# Mutating a minibinder against a Bacillales NUDIX domain-containing protein

Our target was a NUDIX domain-containing protein from Bacillales.

Target sequence: MNFPVSIKGIIIREDNVLLLKNERNEWELPGGRLEKGEAPQKCLIREIKEELNIDCTVKQLVDTWVYEVLPGKQVFIVIYYCECDDFSQLKISEEHVEYGWVSLSKLKQSQIPEGYLNSIFKVI

Starting binder: NVTEQDLAELREGYAESMGEEQEELREEEESEDPDEDFIRDTRIIIAIRRRRFAQLMARLEAELAAQ

Folding the sequences together gives this model.
Amino acid sequence: MNFPVSIKGIIIREDNVLLLKNERNEWELPGGRLEKGEAPQKCLIREIKEELNIDCTVKQLVDTWVYEVLPGKQVFIVIYYCECDDFSQLKISEEHVEYGWVSLSKLKQSQIPEGYLNSIFKVI
Amino acid sequence: NVTEQDLAELREGYAESMGEEQEELREEEESEDPDEDFIRDTRIIIAIRRRRFAQLMARLEAELAAQ
């Protein structure tokens, strides 16, 4: 059984959370696939830098859950809280994703998988 | 624009999430061999979350009042 692991980060600025829009038109947390031999925190720093061009500090582990992306296709999601002091260089990777600062007050109306929504609520 | 319903939904989600964390704390406090580090750390997290949420709600309530 292959059971991929993705490391995701919650980044909050005032009353907004930083999210990426995927190809299914759903919001998701930034982050990505854990590589063999890679520490989870290093994976998260690497992925956020690749996706958004920002340098973050990984803080506490918030949540884990199994996301069934498609029937029979599961990904183990590990979620950390992250802090970033400087968003001035924020730039989405040109090829692949849209990003947004989504208001915490609008999250329940947003198209976001419940596991991400639940994890964000554990930080606020 | 933020609405009263937005704030109500946020409060409900927070209350549910915090209730689950407080229950986990209570279960550990009442266990036969409690993990003192977990208890200490969880109490700190709960305090931080309460303060953050109060600050978030204060900002959003001010935004609603200004509309």

Every structure and binding outcome here was predicted by computation, and none was measured.

## 1. Asp6→Ala and Gly13→Tyr

We began with Asp6→Ala and Gly13→Tyr in the binder's first helix, and predicted affinity worsened sharply. Asp6 had formed a salt bridge with target Lys106 and a hydrogen bond to target Gln109, while Gly13 had only grazed target Lys108 and Phe121. The mutant could not be placed reliably. Lost polar bonds or added bulk could have been responsible, and the starting design remained the current lead.

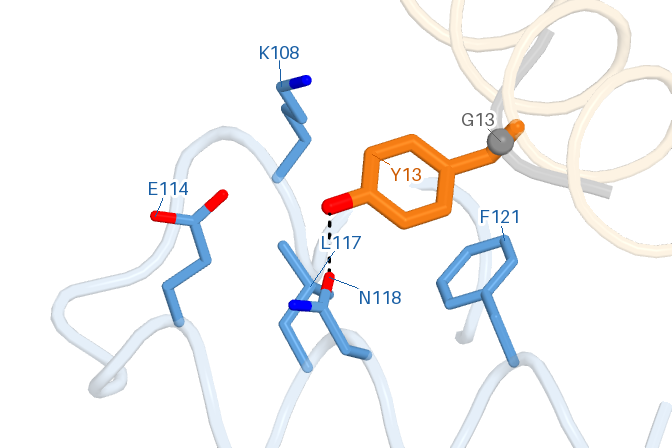
Gly13→Tyr near target Lys108, Leu117 and Phe121, with the old side chain gray, the new one orange and target residues blue. Throughout, dashed lines are the polar contacts of just the one model drawn; the text follows the consensus of the predictions, so the two can differ.

## 2. Leu56→Gln

Relative to the current lead, Leu56→Gln was likely very detrimental to binding. In the binder's second helix, Leu56 had rested against target Asp15 and Leu104. With glutamine, no dependable binding arrangement emerged, perhaps because a flexible amide made a poor cover for the target's leucine. We kept Leu56.

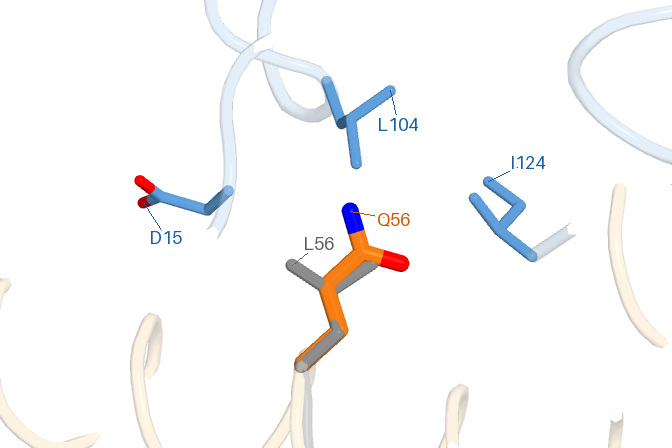
Leu56→Gln laid onto the earlier design's pose, beside target Asp15, Leu104 and Ile124.

## 3. Arg49→Ser

The Arg49→Ser mutant showed far poorer predicted binding. Arg49, also in the second helix, had hydrogen-bonded to the backbone of target Phe121 and Lys122 and lain against Lys122. Serine was presumably too short to do that job, although the mutant's position was too uncertain to inspect. Arg49 stayed.

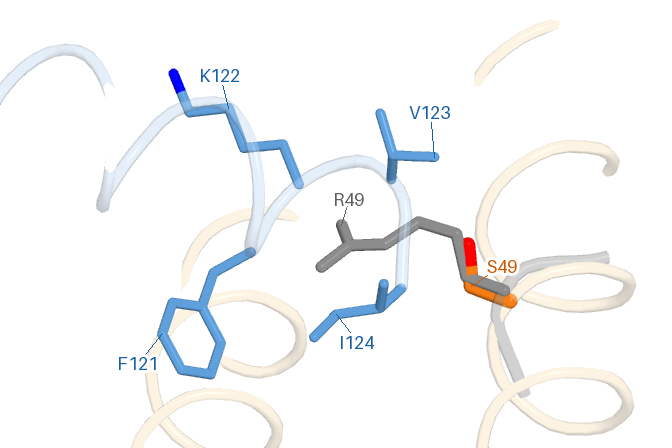
Arg49→Ser superimposed on the earlier design's pose, with target Phe121 through Ile124.

## 4. Glu63→Arg

For Glu63→Arg, the binding outlook was likely positive. Late in the second helix, Glu63 had held a negative charge near the target's equally negative Asp15, and arginine turned that pairing into a salt bridge. That was a tempting explanation, but the first helix's contacts changed too: binder Glu9 met target Lys108, while binder Leu10, Tyr14 and Ser17 lost contacts. This mutant became the current lead.

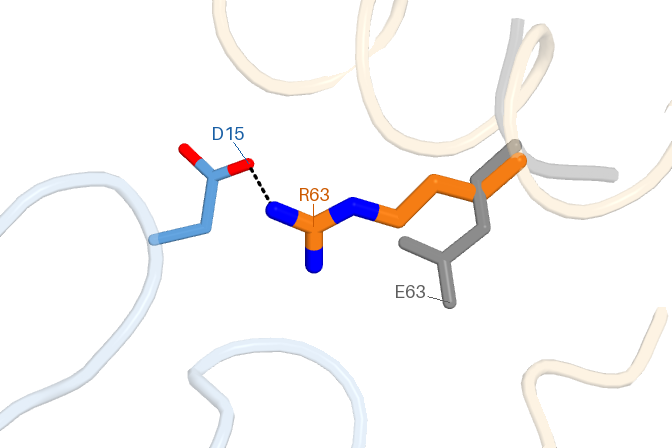
Glu63→Arg next to target Asp15.

## 5. Tyr14→His and Arg49→Gly

Our calculations indicated that Tyr14→His with Arg49→Gly strongly disfavored complex formation. Tyr14, in the first helix, had only brushed target Phe121 and Ile124, whereas Arg49 had gripped the target's backbone. No reliable complex came out. Recall that shortening Arg49 alone had been enough for that, so we could say little about histidine. Neither mutation was kept.

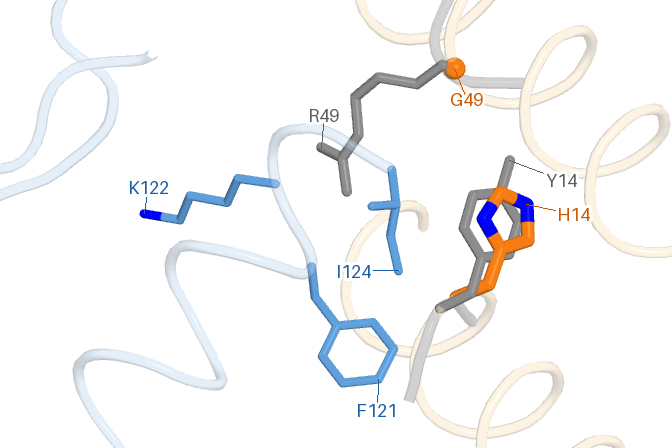
Tyr14→His and Arg49→Gly laid onto the earlier design's pose, near target Phe121, Lys122 and Ile124.

## 6. Tyr14→Phe and Ile45→Gln

Were the binder to take on Tyr14→Phe and Ile45→Gln, the predicted result would be a large improvement in binding. Where tyrosine had made glancing contact, Phe14 settled against target Phe121, plausibly because a ring without the hydroxyl suited that hydrophobic patch. Binder Val2 also reached target Ser105, and binder Arg52 engaged target Val123 and the backbone of Lys122.

Position 45, in the second helix, had no lasting target contact before or after. Still, we could not divide the credit, and both mutations entered the current lead.

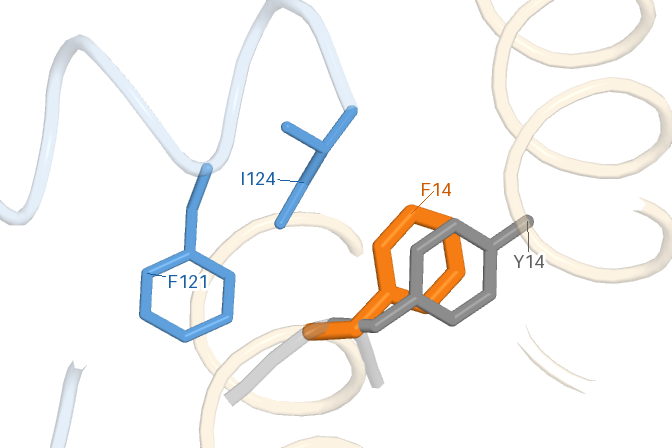
Tyr14→Phe beside target Phe121 and Ile124.

## 7. Asp6→Met

Next came Asp6→Met, and predicted affinity dropped steeply. Binder Asp6 had lain against target Ser105 and Lys106, pairing with the lysine's charge and hydrogen-bonding to Gln109. Methionine offered neither a charge nor a comparable hydrogen bond, and the mutant found no convincing placement. This time the mutation stood alone, suggesting that the aspartate was a polar anchor. We retained it.

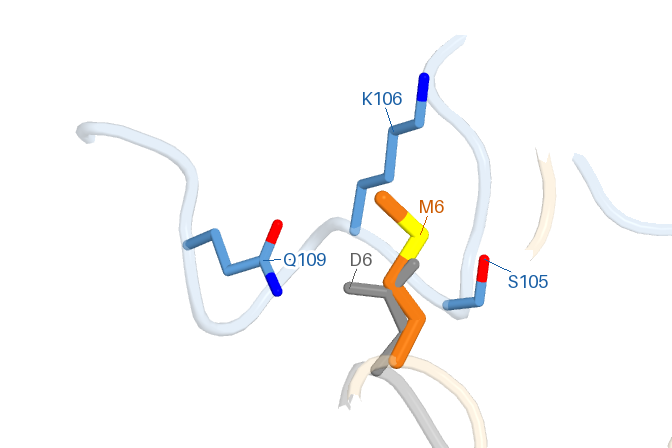
Asp6→Met with target Ser105, Lys106 and Gln109.

## 8. Leu60→Phe

Leu60→Phe was likely beneficial for binding, compared with the current lead. From the second helix, leucine had been contacting only target Ser105. The larger ring spread across target Asp15, Leu104 and Ser105, so it probably filled space that leucine had left open along these loops. Phe60 was carried forward.

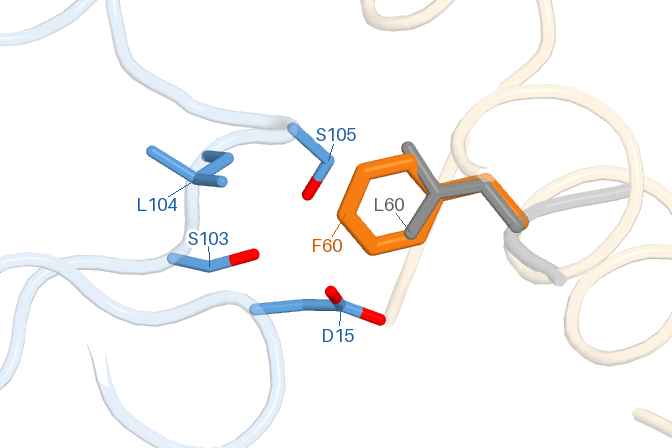
Leu60→Phe against target Asp15, Ser103, Leu104 and Ser105.

## 9. Arg63→Glu

The Arg63→Glu mutant showed essentially unchanged predicted binding. The salt bridge to target Asp15 disappeared, but notice that the glutamate now made no persistent target contact, whereas originally it had sat close to Asp15. Perhaps the earlier gain had come from relieving repulsion more than from the bridge itself. The current lead kept Arg63.

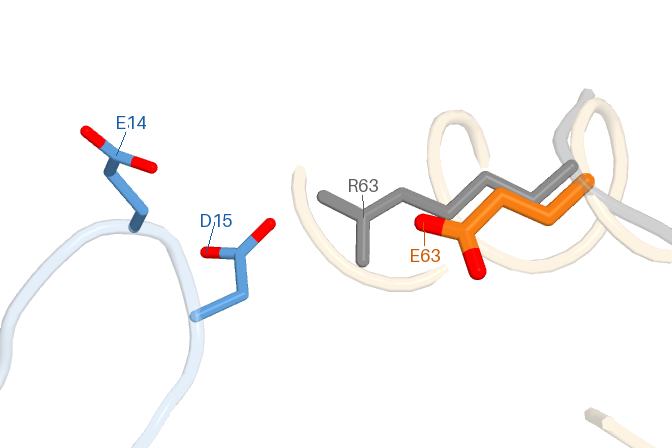
Arg63→Glu near target Glu14 and Asp15.

## 10. Phe14→Met and Ser17→Arg

With Phe14→Met and Ser17→Arg, the binding outlook was likely negative. Met14 kept the contact with target Phe121 and added Ile124. Ser17, previously at the fringe of the interface, became an arginine that lay on target Phe121, formed a salt bridge with Glu114 and hydrogen-bonded to Asn118.

However, it also approached the target's positive Lys108. Meanwhile, binder Phe53 left target Ile124, and binder Arg49 switched its backbone bond from target Phe121 to Lys122. These changes may have outweighed the new bonds, and we kept neither mutation.

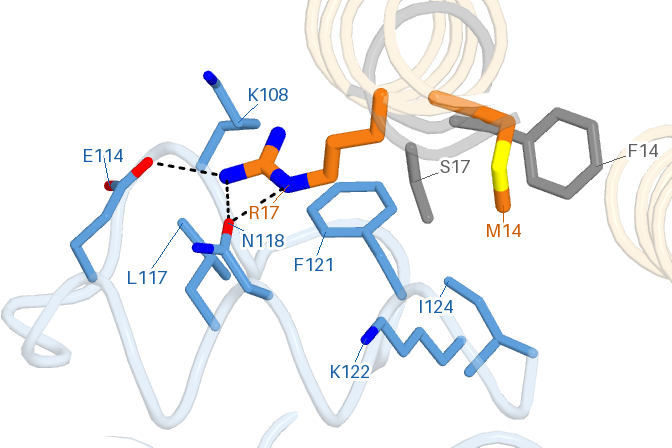
Phe14→Met and Ser17→Arg among target Lys108, Glu114, Asn118, Phe121 and Ile124.

## 11. Gly13→Met

According to our calculations, Gly13→Met heavily disfavored the complex. Glycine had scarcely met the target, while methionine pressed against its Lys108, Leu117 and Phe121. But binder Phe14 lost target Phe121, binder Phe53 lost target Ile124, and binder Val2 lost target Ser105. A bulky side chain here may have wedged the partners apart, which would also fit the earlier mutant containing Tyr13. Glycine stayed.

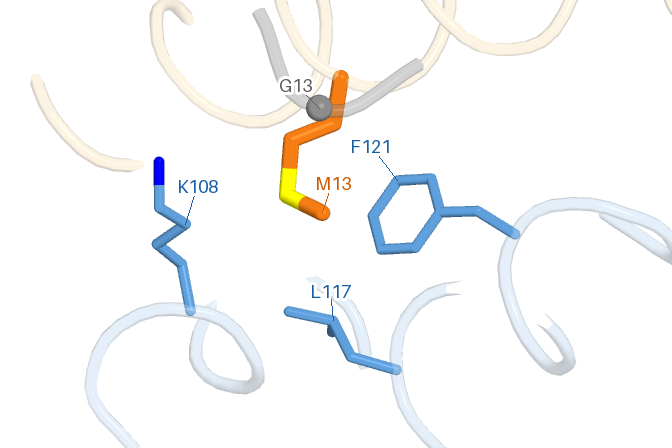
Gly13→Met facing target Lys108, Leu117 and Phe121.

## 12. Glu9→Phe and Arg49→Ala

If the binder took on Glu9→Phe and Arg49→Ala, we would expect a major loss of binding. Glu9, in the first helix, had lain against target Lys108 and hydrogen-bonded to Gln109, and Arg49 had bonded to the backbone of target Phe121. Neither replacement side chain could make such bonds, and the mutant's placement was unreliable. Losing Arg49 might have sufficed, leaving the effect of Phe9 unresolved. Both mutations were dropped.

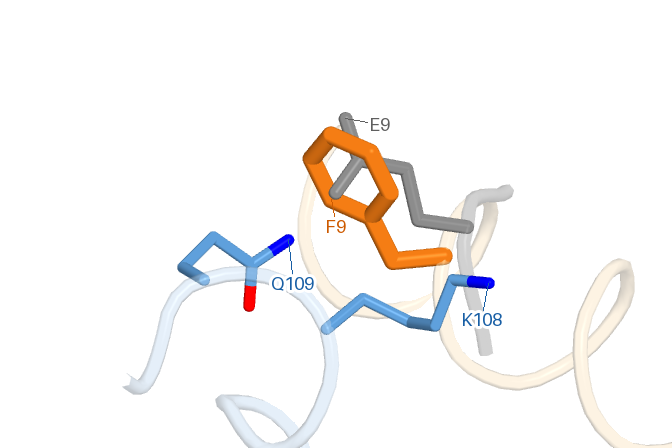
Glu9→Phe superimposed on the earlier design's pose, by target Lys108 and Gln109.

## 13. Phe60→Ala

We then recorded Phe60→Ala, for which computed affinity fell substantially. The ring had covered target Asp15, Leu104 and Ser105, but alanine just skimmed Ser105. Farther along the helix, binder Arg52 lost its bond to the backbone of target Lys122, and binder Phe53 lost target Ile124. Bulk at position 60 seemed to help seat this helix, and Phe60 remained.

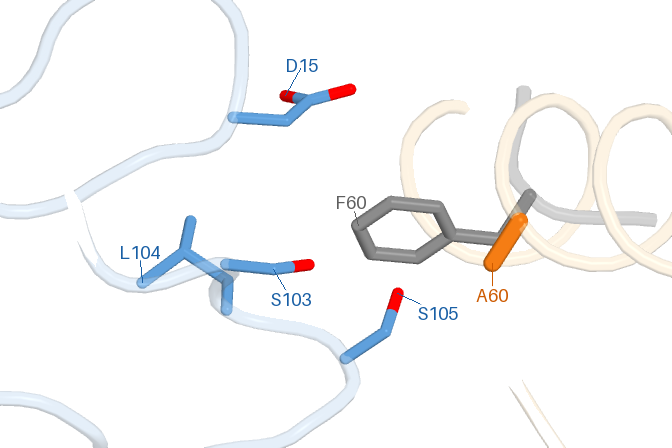
Phe60→Ala opposite target Asp15, Ser103, Leu104 and Ser105.

## 14. Leu56→His

Against the current lead, Leu56→His was likely neutral for binding. Histidine preserved leucine's packing against target Leu104 and Ile124 and made a hydrogen bond to Asp15. So this position could accept some polarity. The flat ring may have covered the surface better than glutamine could, although glutamine had been tried in an earlier design. With no clear gain, Leu56 stayed.

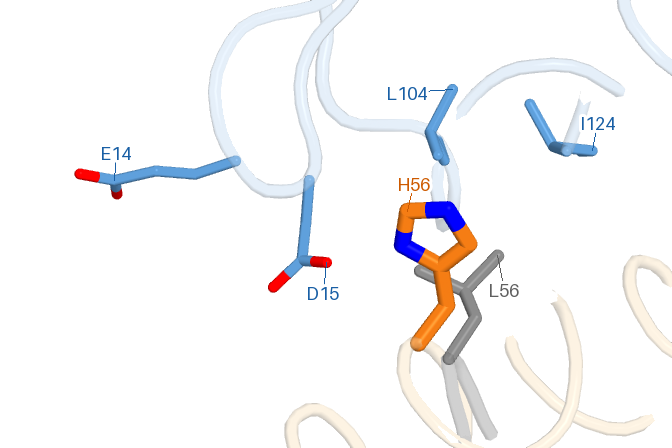
Leu56→His among target Glu14, Asp15, Leu104 and Ile124.

## 15. Phe14→Asn and Arg49→Gly

The mutant with Phe14→Asn and Arg49→Gly showed much poorer binding in our predictions. It removed both the ring lying on target Phe121 and the arginine bonded to that residue's backbone. No trustworthy arrangement was found, as with every replacement of Arg49 so far, so asparagine's own effect was unclear. The current lead was unchanged.

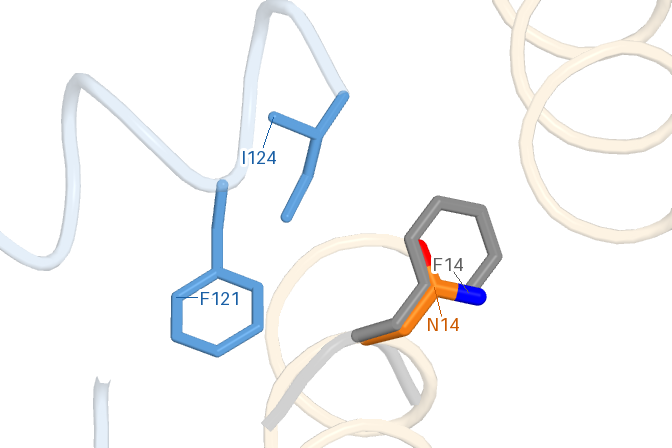
Phe14→Asn laid onto the earlier design's pose, near target Phe121 and Ile124.

## 16. Arg59→Lys and Phe60→Ser

For Arg59→Lys with Phe60→Ser, the predicted outlook for binding was strongly negative. Lys59 maintained the arginine's salt bridge to target Asp15, while Ser60 gave up the ring's broad packing and only grazed target Ser105. Binder Phe14 also moved from target Phe121 to Ile124. The resemblance to Phe60→Ala made the missing ring the likelier cause, though lysine was never tested alone. Neither was adopted.

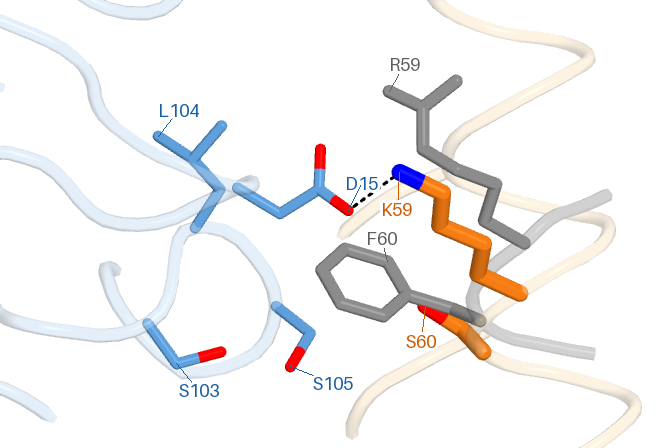
Arg59→Lys and Phe60→Ser beside target Asp15, Ser103, Leu104 and Ser105.

## 17. Glu9→Gln

Our calculations suggested that Glu9→Gln was roughly neutral toward complex formation. Like glutamate, glutamine rested on target Lys108 and hydrogen-bonded to Gln109. Shape and hydrogen bonding apparently mattered more here than charge, even beside a lysine. We stayed with Glu9.

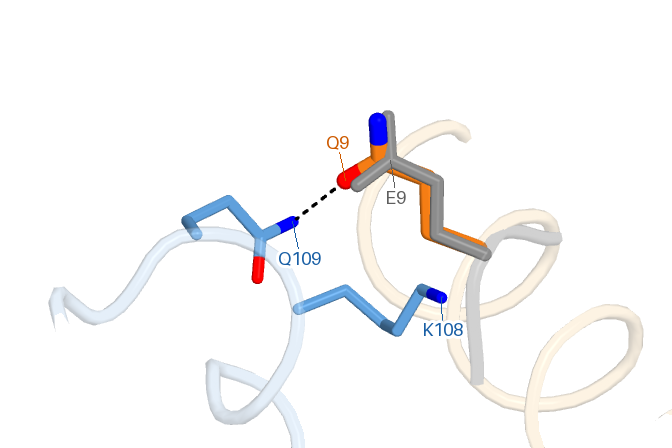
Glu9→Gln alongside target Lys108 and Gln109.

## 18. Phe53→Arg

Were the binder to carry Phe53→Arg, the expected result would be a large loss of binding. In the second helix, Phe53 had lain on target Ile124. Arginine kept that contact and added hydrogen bonds to the backbone of target Phe121 and Ile124. Yet binder Arg49 and Arg52 lost their bonds to the backbone of target Phe121 and Lys122, respectively. The newcomer may have competed with its neighbors while bringing charge to a hydrophobic spot. Phe53 was retained.

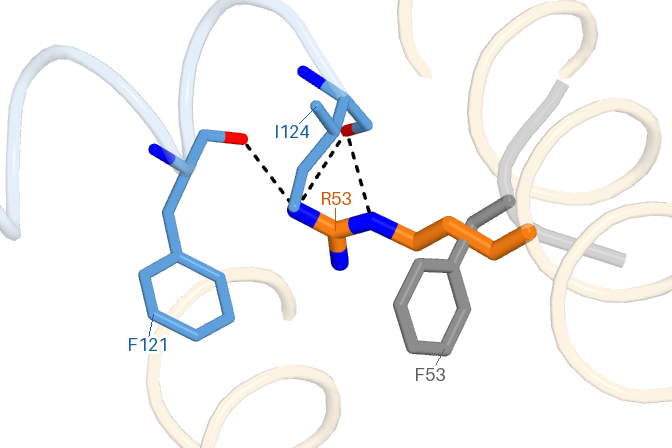
Phe53→Arg next to target Phe121 and Ile124.

## 19. Leu10→Phe

We logged Leu10→Phe, and modelled affinity worsened greatly. In the first helix, Leu10 had contacted target Phe121, and the ring extended this to Leu104, Ser105 and Ile124. However, binder Arg52 lost its hold on target Val123 and the backbone of Lys122, and binder Val2 left target Ser105. The ring was probably too large to fit without disturbing the surrounding interface. Leu10 stayed.

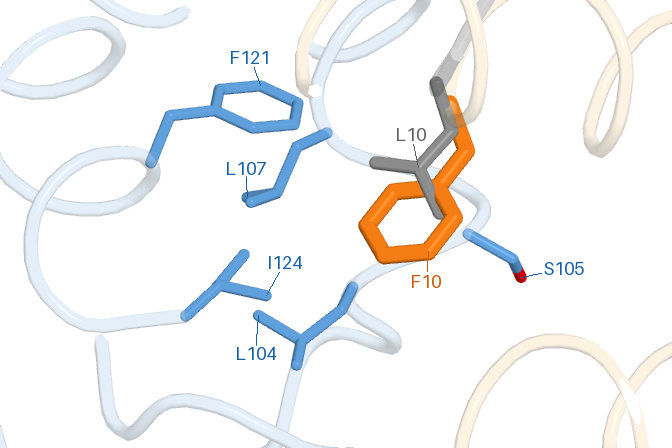
Leu10→Phe amid target Leu104, Ser105, Leu107, Phe121 and Ile124.

## What the predictions favored

The best design combined Tyr14→Phe, Ile45→Gln, Leu60→Phe and Glu63→Arg. It had a confidently modelled interface and was predicted to bind far better than the starting design.

Final binder: NVTEQDLAELREGFAESMGEEQEELREEEESEDPDEDFIRDTRIQIAIRRRRFAQLMARFEARLAAQ

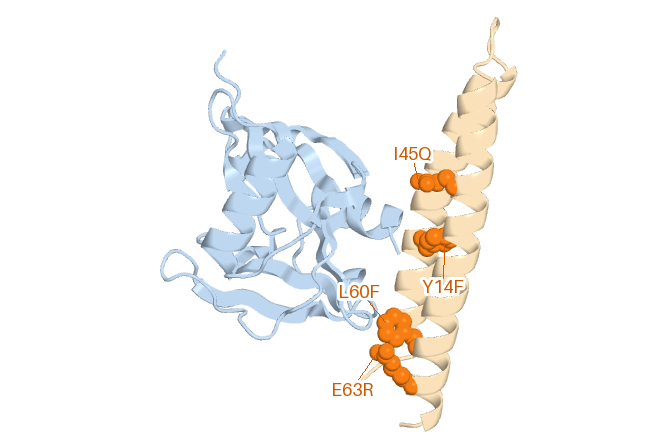
The final complex, with the target pale blue, the binder pale orange and side chains that differ from the start as orange spheres.

So what did this target want? The predictions favored hydrophobic side chains of the proper size over its Leu104, Phe121 and Ile124. On the binder, that meant leucine at 10, phenylalanine at 53 and 60, and leucine or histidine at 56. Phenylalanine at 14 belonged to the largest gain, though it arrived together with Gln45.

Around that patch, they favored binder Asp6 facing target Lys106 and Gln109, and binder Arg49 reaching the backbone of target Phe121, with Arg52 making similar bonds nearby. Position 9 accepted glutamate or glutamine. Binder Arg59 and Arg63 paired with target Asp15, although the bridge from 63 appeared dispensable once the other mutations were present.

They argued against replacing Asp6 with a nonpolar residue, shortening Arg49 or Phe60, and placing glutamine at 56. They also disfavored bulk at 13, phenylalanine at 10 and arginine at 53, where each substitution that added local contacts cost established ones elsewhere.